A binder for this site on a DUF3223 domain-containing protein from Microbacteriaceae faced a mixed chemical problem. The surface set leucines, isoleucines and valines among charged side chains, alongside strand backbone able to form hydrogen bonds. Greasy groups needed covering without stranding polar ones.

Target sequence: MGLLVAIPFIVPSQIFSSRSAAKNYIRDEILHAYPLRTRIDRADHHLFLSEVLELHSDAVEKIGPGIDHFYVEETYRLLGKETVGRDKRAIIVVRVDGDTRD

Starting binder, a 91-residue minibinder: GIVIVIIYNKKKNIFYVFVFRDNRLIGRKRKFKSARAARRAARRAARRFRRRGKGRVRIKENEVDEEDEEDVSLNALAFAPEGKILVLPGL

Folding the sequences together gives this model.
Amino acid sequence: MGLLVAIPFIVPSQIFSSRSAAKNYIRDEILHAYPLRTRIDRADHHLFLSEVLELHSDAVEKIGPGIDHFYVEETYRLLGKETVGRDKRAIIVVRVDGDTRD
Amino acid sequence: GIVIVIIYNKKKNIFYVFVFRDNRLIGRKRKFKSARAARRAARRAARRFRRRGKGRVRIKENEVDEEDEEDVSLNALAFAPEGKILVLPGL
């Protein structure tokens, strides 16, 4: 058997040569490109993130009645700085019923 | 609500238990050598929260294959949260 071949990461809107390539795209184009706690407002980014969410095993529960928007947050605010570094970021999903418009 | 997450990291052969309340980790993650120990700890924690009337308590399990412990924790966070705010780790 030869060298291991990286498995492509594929969603309907984009194909990446590997999981690492997809991670780098998200890091560079989304996590560090948008201001913290600001709505991700490019349609291509919103579509891509929605497609990634569909790959989660609990996607149906996470999506619920529908996705309203995504934003970037510092992960330590949820996990604590003893668990993750302050430089880690994650994408937060806000559902249409999770709207805090009240 | 309370979500207790058991994560098995195949790469390290470690079982983790996380307790989340309102999408925040309570305390620190706990490590175990076996599924039985982790499940026992999770059930014990769930029982305590249910007795205290902390609303809905769920136990969820997942499996990951991660080199870095931070990535295990990010997976747990992405897997655990319920309700109106959801977390997608940076893959």
């Amino acid at each position: 058997m030869g060298l291991l071949v990286a498995i492509p990461f594929i969603v309907p809107s984009q194909i990446f040569s590997s999981r690492s390539a997809a991670k780098n795209y998200i890091r560079d184009e989304i996590l560090h490109a948008y201001p913290l706690r600001t709505r991700i407002d490019r349609a291509d980014h919103h579509l891509f993130l929605s497609e990634v969410l569909e790959l989660h095993s609990d996607a149906v529960e996470k999506i619920g009645p529908g996705i309203d928007h995504f934003y970037v947050e510092e992960t330590y605010r949820l996990l604590g700085k003893e668990t993750v570094g302050r430089d880690k970021r994650a994408i937060i999903v806000v559902r249409v019923d999770g709207d805090t418009r009240d | 609500g309370i979500v207790i997450v058991i994560i098995y990291n195949k790469k390290k052969n470690i079982f983790y238990v996380f307790v989340f309340r309102d999408n925040r980790l309570i305390g620190r993650k706990r490590k175990f050598k076996s599924a039985r120990a982790a499940r026992r700890a999770a059930r014990r924690a769930a029982r305590r929260f249910r007795r205290r009337g902390k609303g809905r308590v769920r136990i969820k399990e997942n499996e990951v294959d991660e080199e870095d412990e931070e990535d295990v924790s990010l997976n747990a966070l992405a897997f655990a949260p319920e309700g109106k705010i959801l977390v997608l780790p940076g893959l």

Every structure and binding outcome here came from prediction, and none was measured. Replacements were all in the binder, each trial building on the running best, initially the starting design.

## Trial 1

Arginine 24 to methionine with leucine 74 to phenylalanine gave a binder predicted to be looser than the running best. Arg24 had hydrogen-bonded to the backbone of target Arg77, and Leu74 had packed against target Thr75. No reliable pose emerged, leaving lost polarity and added bulk both possible causes.

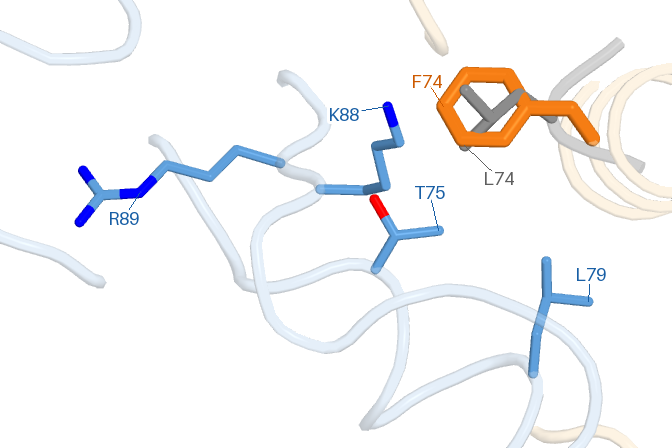
Leucine 74 to phenylalanine near target Thr75 and Leu79, with the old side chain gray, the new orange and target residues blue. The close-ups each come from a single predicted structure, whose polar contacts are dashed; only those that persist from model to model count as bonds in the text.

## Trial 2

Next to the running best, the variant with phenylalanine 20 to tyrosine and lysine 84 to arginine was predicted to bind worse. Arg84 traded contact with target Gly98 for a backbone bond to Val93. Tyr20 lost phenylalanine's packing on target Leu79, and binder residues 24 and 25 lost their hydrogen bonds. A hydroxyl may have suited that greasy patch poorly.

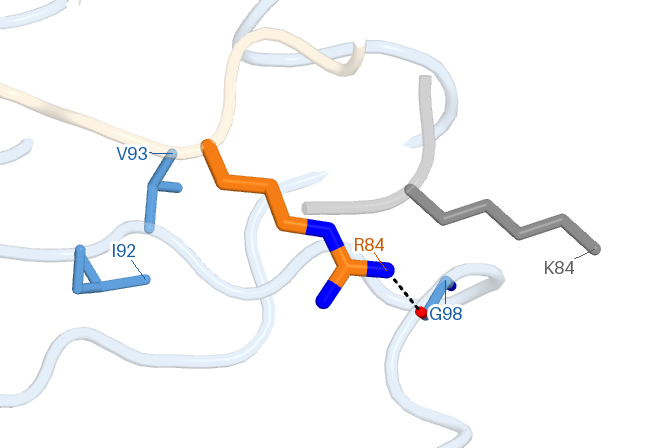
Lysine 84 to arginine near target Val93 and Gly98, with the old binder overlaid on the new pose.

## Trial 3

With aspartate 71 to glutamate, leucine 86 to tyrosine and leucine 88 to tyrosine in place, predicted binding fell sharply. Asp71 had been peripheral, but the leucines had paired backbones with target Val93 and Ile91 while packing their side chains nearby. The pose became uncertain, perhaps because aromatic rings crowded this pairing.

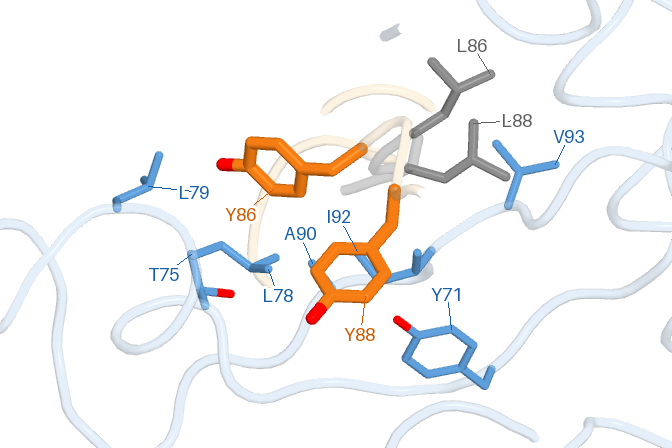
Leucines 86 and 88 to tyrosine, with target Leu78, Ile92 and Val93.

## Trial 4

Asparagine 23 to tyrosine, arginine 24 to tryptophan and leucine 91 to glutamate left the binder far looser in prediction, with no dependable pose. Asn23 had only grazed the target, while Arg24 had supplied a hydrogen bond. Leu91 had nestled against target Phe9, Ile26 and Val52, where a carboxylate would probably be costly to bury.

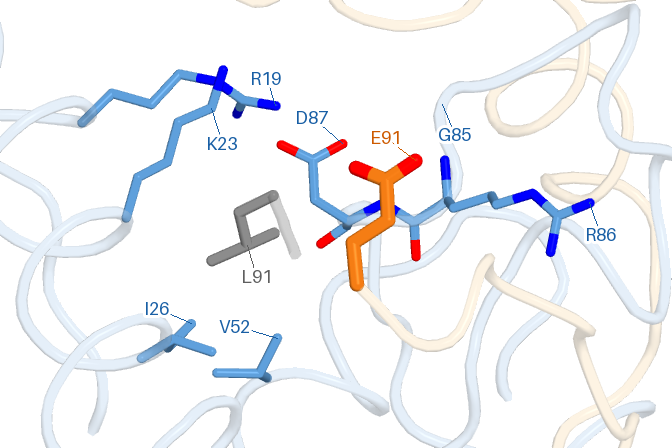
Leucine 91 to glutamate, overlaid on the earlier pose near target Lys23, Ile26 and Val52.

## Trial 5

The variant with arginine 28 to glutamate and leucine 74 to alanine was predicted to bind worse than the running best. Charge reversal removed the salt bridge to target Glu82, and the short alanine no longer packed on target Thr75. Either loss could have mattered.

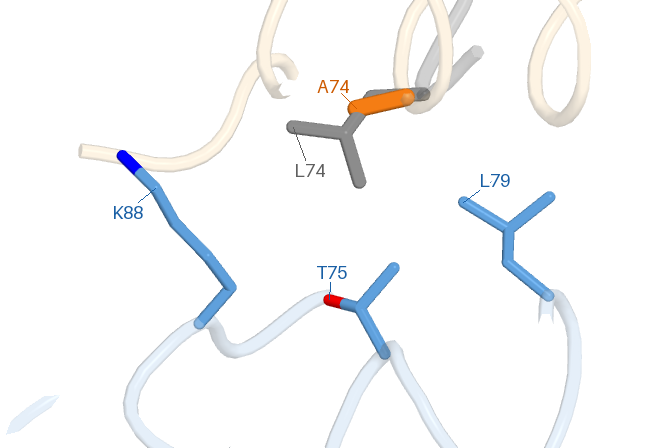
Leucine 74 to alanine, with target Thr75, Leu79 and Lys88.

## Trial 6

With leucine 25 to serine, isoleucine 85 to tyrosine and valine 87 to phenylalanine, predicted binding fell. Leu25 had covered target Leu79 and Thr83, Ile85 had rested on target Ile92, and Val87 had made only glancing contacts. Serine offered less nonpolar surface and the rings demanded more room, but no trustworthy pose separated these effects.

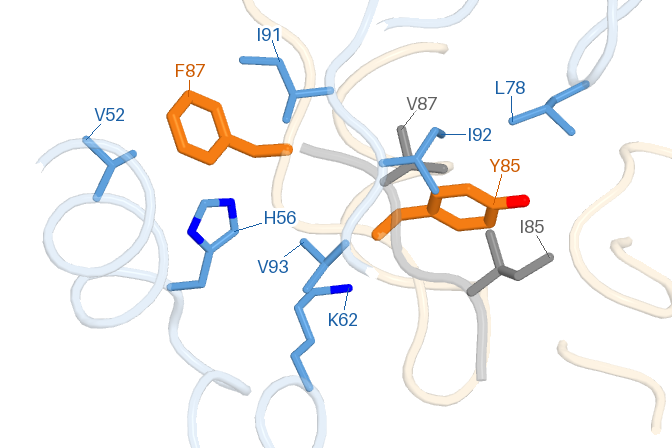
Isoleucine 85 to tyrosine and valine 87 to phenylalanine, overlaid on the earlier pose near target His56 and Ile92.

## Trial 7

Glutamate 70 to arginine, leucine 77 to alanine and lysine 84 to tyrosine made the predicted binding far looser. Glu70 had lain against target Lys88, Leu77 against target Leu78 and Leu79, and Lys84 against target Gly98. The variant's placement was unresolved, though charge repulsion and lost hydrophobic cover were plausible causes.

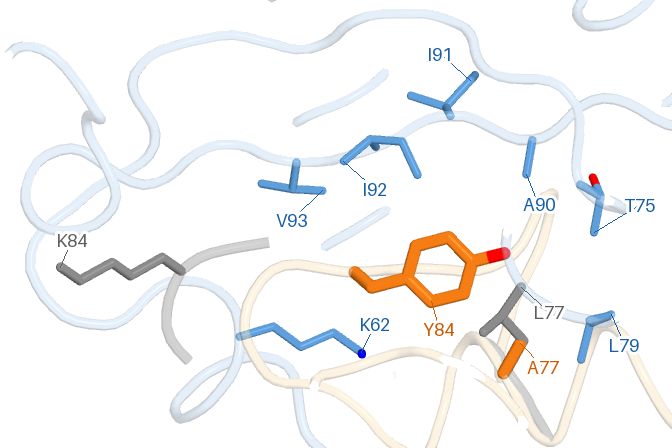
Lysine 84 to tyrosine and leucine 77 to alanine, overlaid on the earlier pose near target Leu79 and Val93.

## Trial 8

Against the running best, the variant with arginine 24 to phenylalanine, valine 87 to alanine and leucine 88 to alanine was predicted to bind far worse. No convincing pose formed. Phenylalanine could not offer arginine's side-chain hydrogen bonding, and the alanines removed carbon from a stretch where Leu88 had packed on target Leu53 and Ile91.

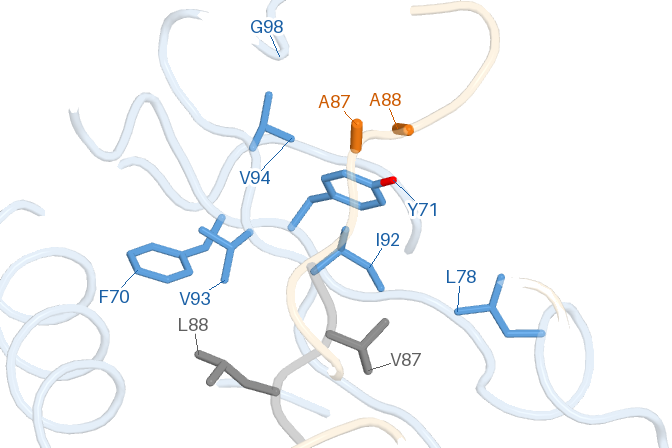
Leucine 88 and valine 87 to alanine, overlaid on the earlier pose with target Leu78, Ile92 and Val93.

## Trial 9

With leucine 25 to lysine and leucine 91 to tyrosine, predicted binding dropped and the pose was uncertain. Both leucines had met hydrophobic target residues, Leu79 for the first and Phe9, Ile26 and Val52 for the second. A charge or a bulky phenol may have fitted less comfortably.

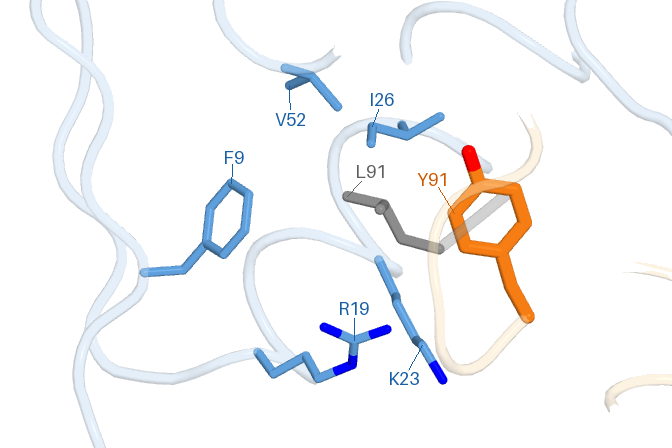
Leucine 91 to tyrosine, overlaid on the earlier pose near target Phe9, Ile26 and Val52.

## Trial 10

Arginine 58 to lysine, serine 73 to threonine and valine 87 to threonine yielded a binder predicted to be looser, without a reliable pose. All three original residues had merely brushed the target, so the contacts did not explain the decline.

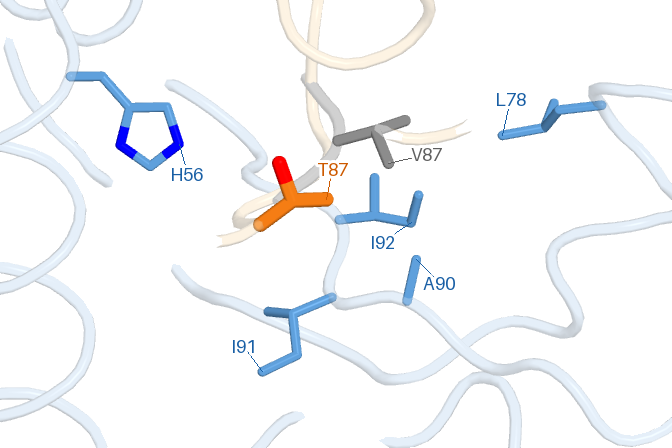
Valine 87 to threonine, overlaid on the earlier pose near target Ala90, Ile91 and Ile92.

## Trial 11

The variant with leucine 74 to valine, valine 87 to tyrosine and leucine 91 to methionine was predicted to bind about as well as the running best, which was retained. Val74 still packed on target Thr75, and Tyr87 stayed peripheral. Met91 left the hydrophobic cluster to lie against target Arg19 and Lys23. A new salt bridge from binder Asp68 to target Lys88 may have compensated.

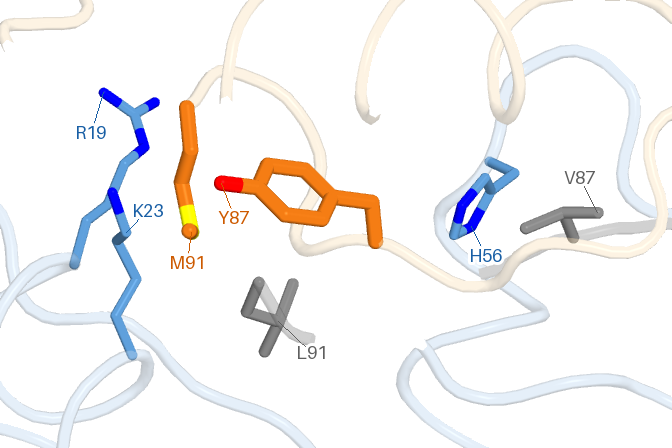
Leucine 91 to methionine and valine 87 to tyrosine near target Arg19, Lys23 and His56, with the old binder overlaid on the new pose.

## Trial 12

With arginine 28 to leucine, glutamate 70 to isoleucine and leucine 91 to valine, predicted binding fell steeply and no credible pose remained. The new side chains could neither bridge to target Glu82 nor hydrogen-bond to target Gly85, and valine had less reach toward target Phe9 and Ile26.

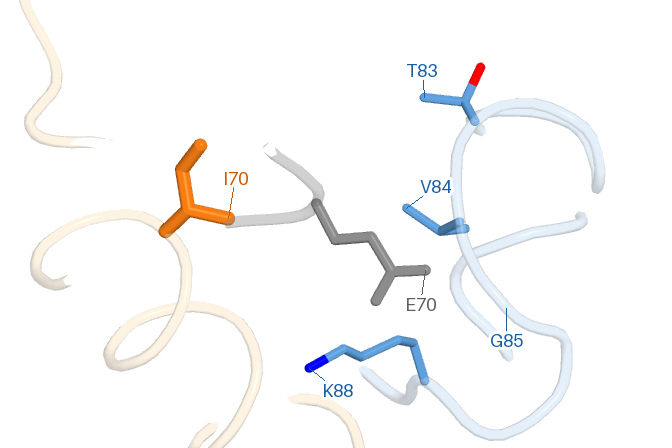
Glutamate 70 to isoleucine, overlaid on the earlier pose near target Val84, Gly85 and Lys88.

## Trial 13

Phenylalanine 79 to leucine with lysine 84 to arginine gave a binder predicted to be tighter, and it became the running best. Position 79 went from slight contact to nothing persistent, while Arg84 paired its backbone with target Val93. Binder Asp68 bridged to target Lys88, and binder Ser73 packed on target Leu79. Arg84 had also appeared in the unfavorable trial 2, so it did not guarantee a gain.

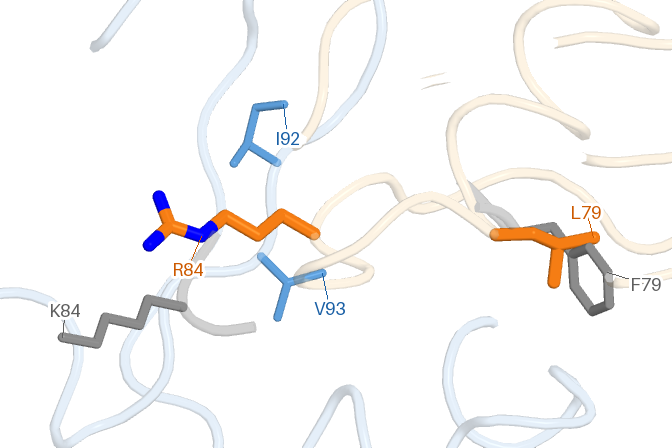
Lysine 84 to arginine and phenylalanine 79 to leucine, with target Ile92 and Val93 and the old binder overlaid on the new pose.

## Trial 14

Beside the new running best, the variant with glutamate 67 to aspartate and arginine 84 to lysine was predicted to bind about equally well, and was not kept. Position 67 had no lasting contact either way. Lys84 preserved the backbone bond to target Val93 and added a salt bridge to target Asp99, without evident benefit.

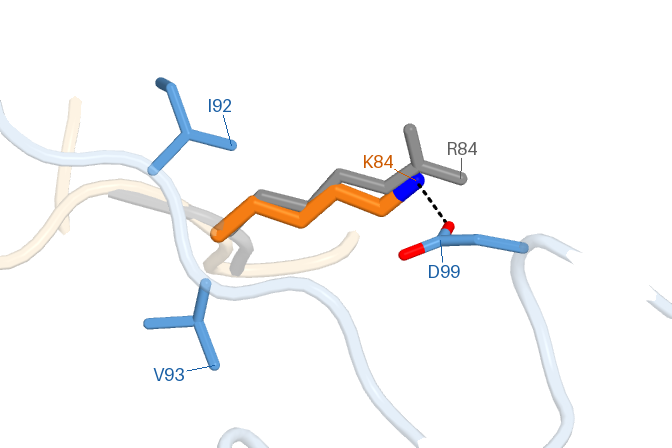
Arginine 84 to lysine, with target Ile92, Val93 and Asp99.

## Trial 15

With arginine 52 to lysine and arginine 84 to lysine, predicted binding stayed about level, and the running best stood. Position 52 remained unengaged. The bond to target Val93 persisted, consistent with a main-chain interaction that either basic residue could provide.

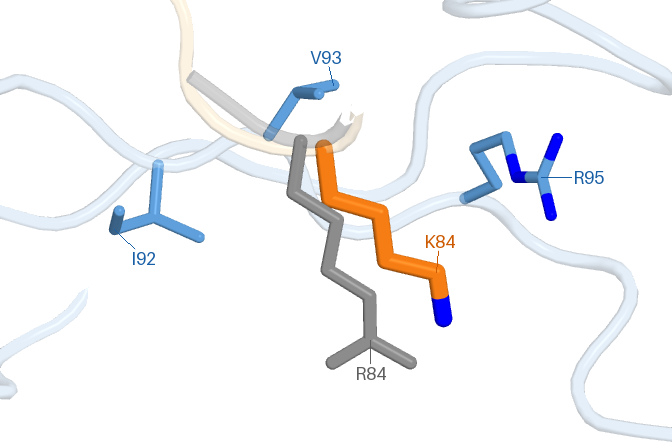
Arginine 84 to lysine, with target Ile92, Val93 and Arg95.

## Trial 16

Asparagine 9 to aspartate, arginine 84 to lysine and glycine 90 to asparagine left the binder looser in prediction. Position 9 had no stable target contact, and position 90 stayed marginal. Lys84 lost the backbone bond to target Val93, and binder Leu86 lost packing on target Leu49 and His56. These losses apparently outweighed new salt bridges to target Glu61 and Lys88.

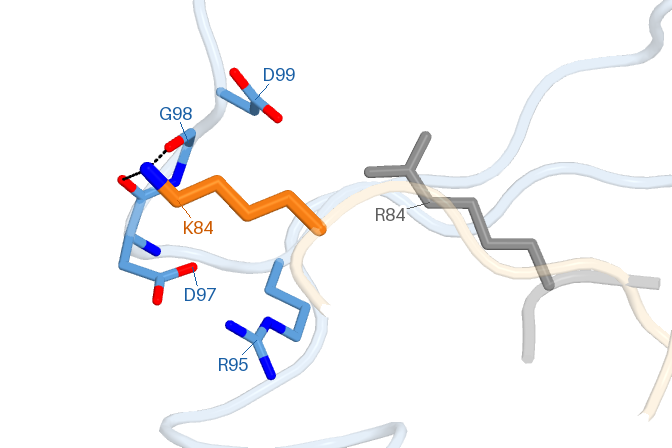
Arginine 84 to lysine near target Arg95 and Asp99, with the old binder overlaid on the new pose.

## Trial 17

Compared with the running best, the variant with alanine 78 to tryptophan and isoleucine 85 to leucine was predicted to bind far worse. Both original residues had hydrogen-bonded through their backbones to target Lys62, and Ile85 had packed on target Ile92. Tryptophan's bulk or leucine's different branching may have disturbed this junction, but the pose was too uncertain to tell.

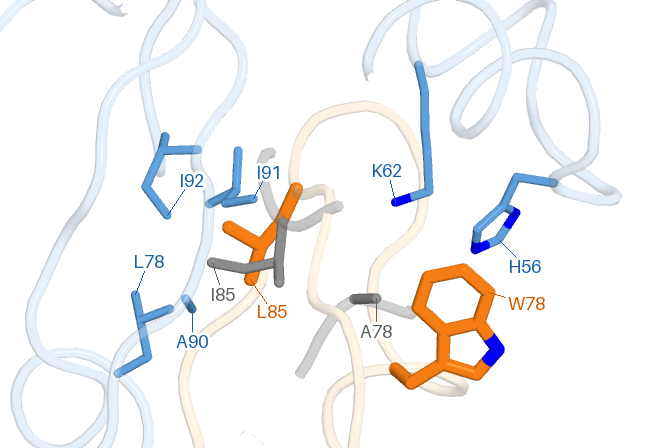
Isoleucine 85 to leucine and alanine 78 to tryptophan, with target Lys62 and Ile92.

## Trial 18

With proline 81 to serine, arginine 84 to lysine and glycine 90 to asparagine, predicted binding rose greatly, making this the running best. Ser81, like proline, made no consistent contact, Asn90 grazed target His56, and Lys84 kept its bond to target Val93. Binder Leu88 gained packing on target Leu31, and Leu91 on target Ala22. Binder Glu70 took over the salt bridge to target Lys88 from Asp68 and Asp71, while binder Glu66 lost its bridge to target Lys23.

Trial 16 had shared the replacements at 84 and 90, suggesting that Ser81, or keeping Asn9, made the difference. Removing proline may have relaxed the helix leading into the binding tail, though this was never tested alone.

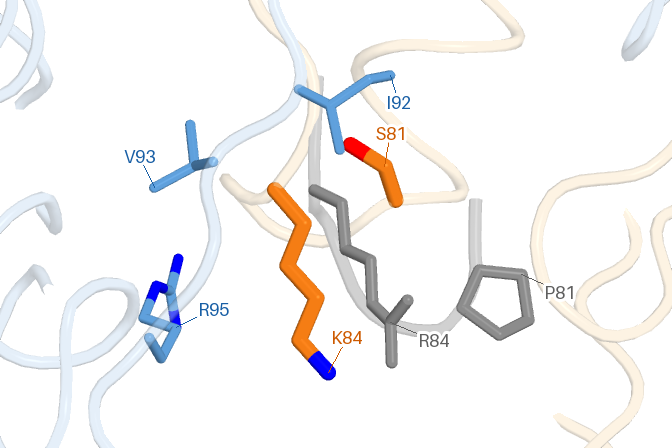
Arginine 84 to lysine and proline 81 to serine, with target Ile92, Val93 and Arg95.

## What the predictions favored

The design from trial 18 was best overall, with a confidently modelled interface and far better predicted binding than the start. It carried phenylalanine 79 to leucine, proline 81 to serine and glycine 90 to asparagine, with position 84 back to lysine.

Final binder: GIVIVIIYNKKKNIFYVFVFRDNRLIGRKRKFKSARAARRAARRAARRFRRRGKGRVRIKENEVDEEDEEDVSLNALALASEGKILVLPNL

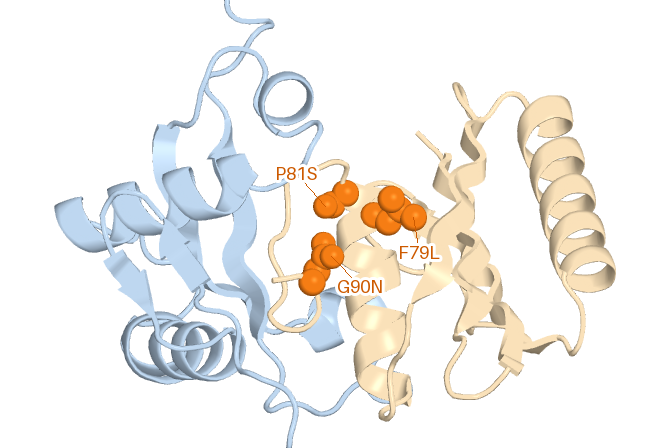
The final complex, with the target pale blue, the binder pale orange and side chains differing from the start as orange spheres.

The predictions favored a tail that paired its backbone with the target's strand, binder Lys84 with Val93 and binder Leu86 with Ile91. Lysine or arginine served at 84. Aliphatic side chains carried the tail's packing: Ile85 on target Ile92, Leu86 on target Leu53, Leu88 on target Ile26 and Leu31, and Leu91 on target Phe9, Ala22 and Ile26.

Binder Phe20, Leu25 and Leu77 supplied nonpolar cover around target Leu78 and Leu79. Position 74 accepted leucine or valine against target Thr75, and an acid at 70 complemented target Lys88.

Because replacements came in groups, the cautions remained inferences. The predictions favored keeping Arg24, Arg28 and Glu70, and avoiding aromatic rings at 78, 85, 86 and 88, alanine at 74, 77 and 88, and charges at 25 and 91.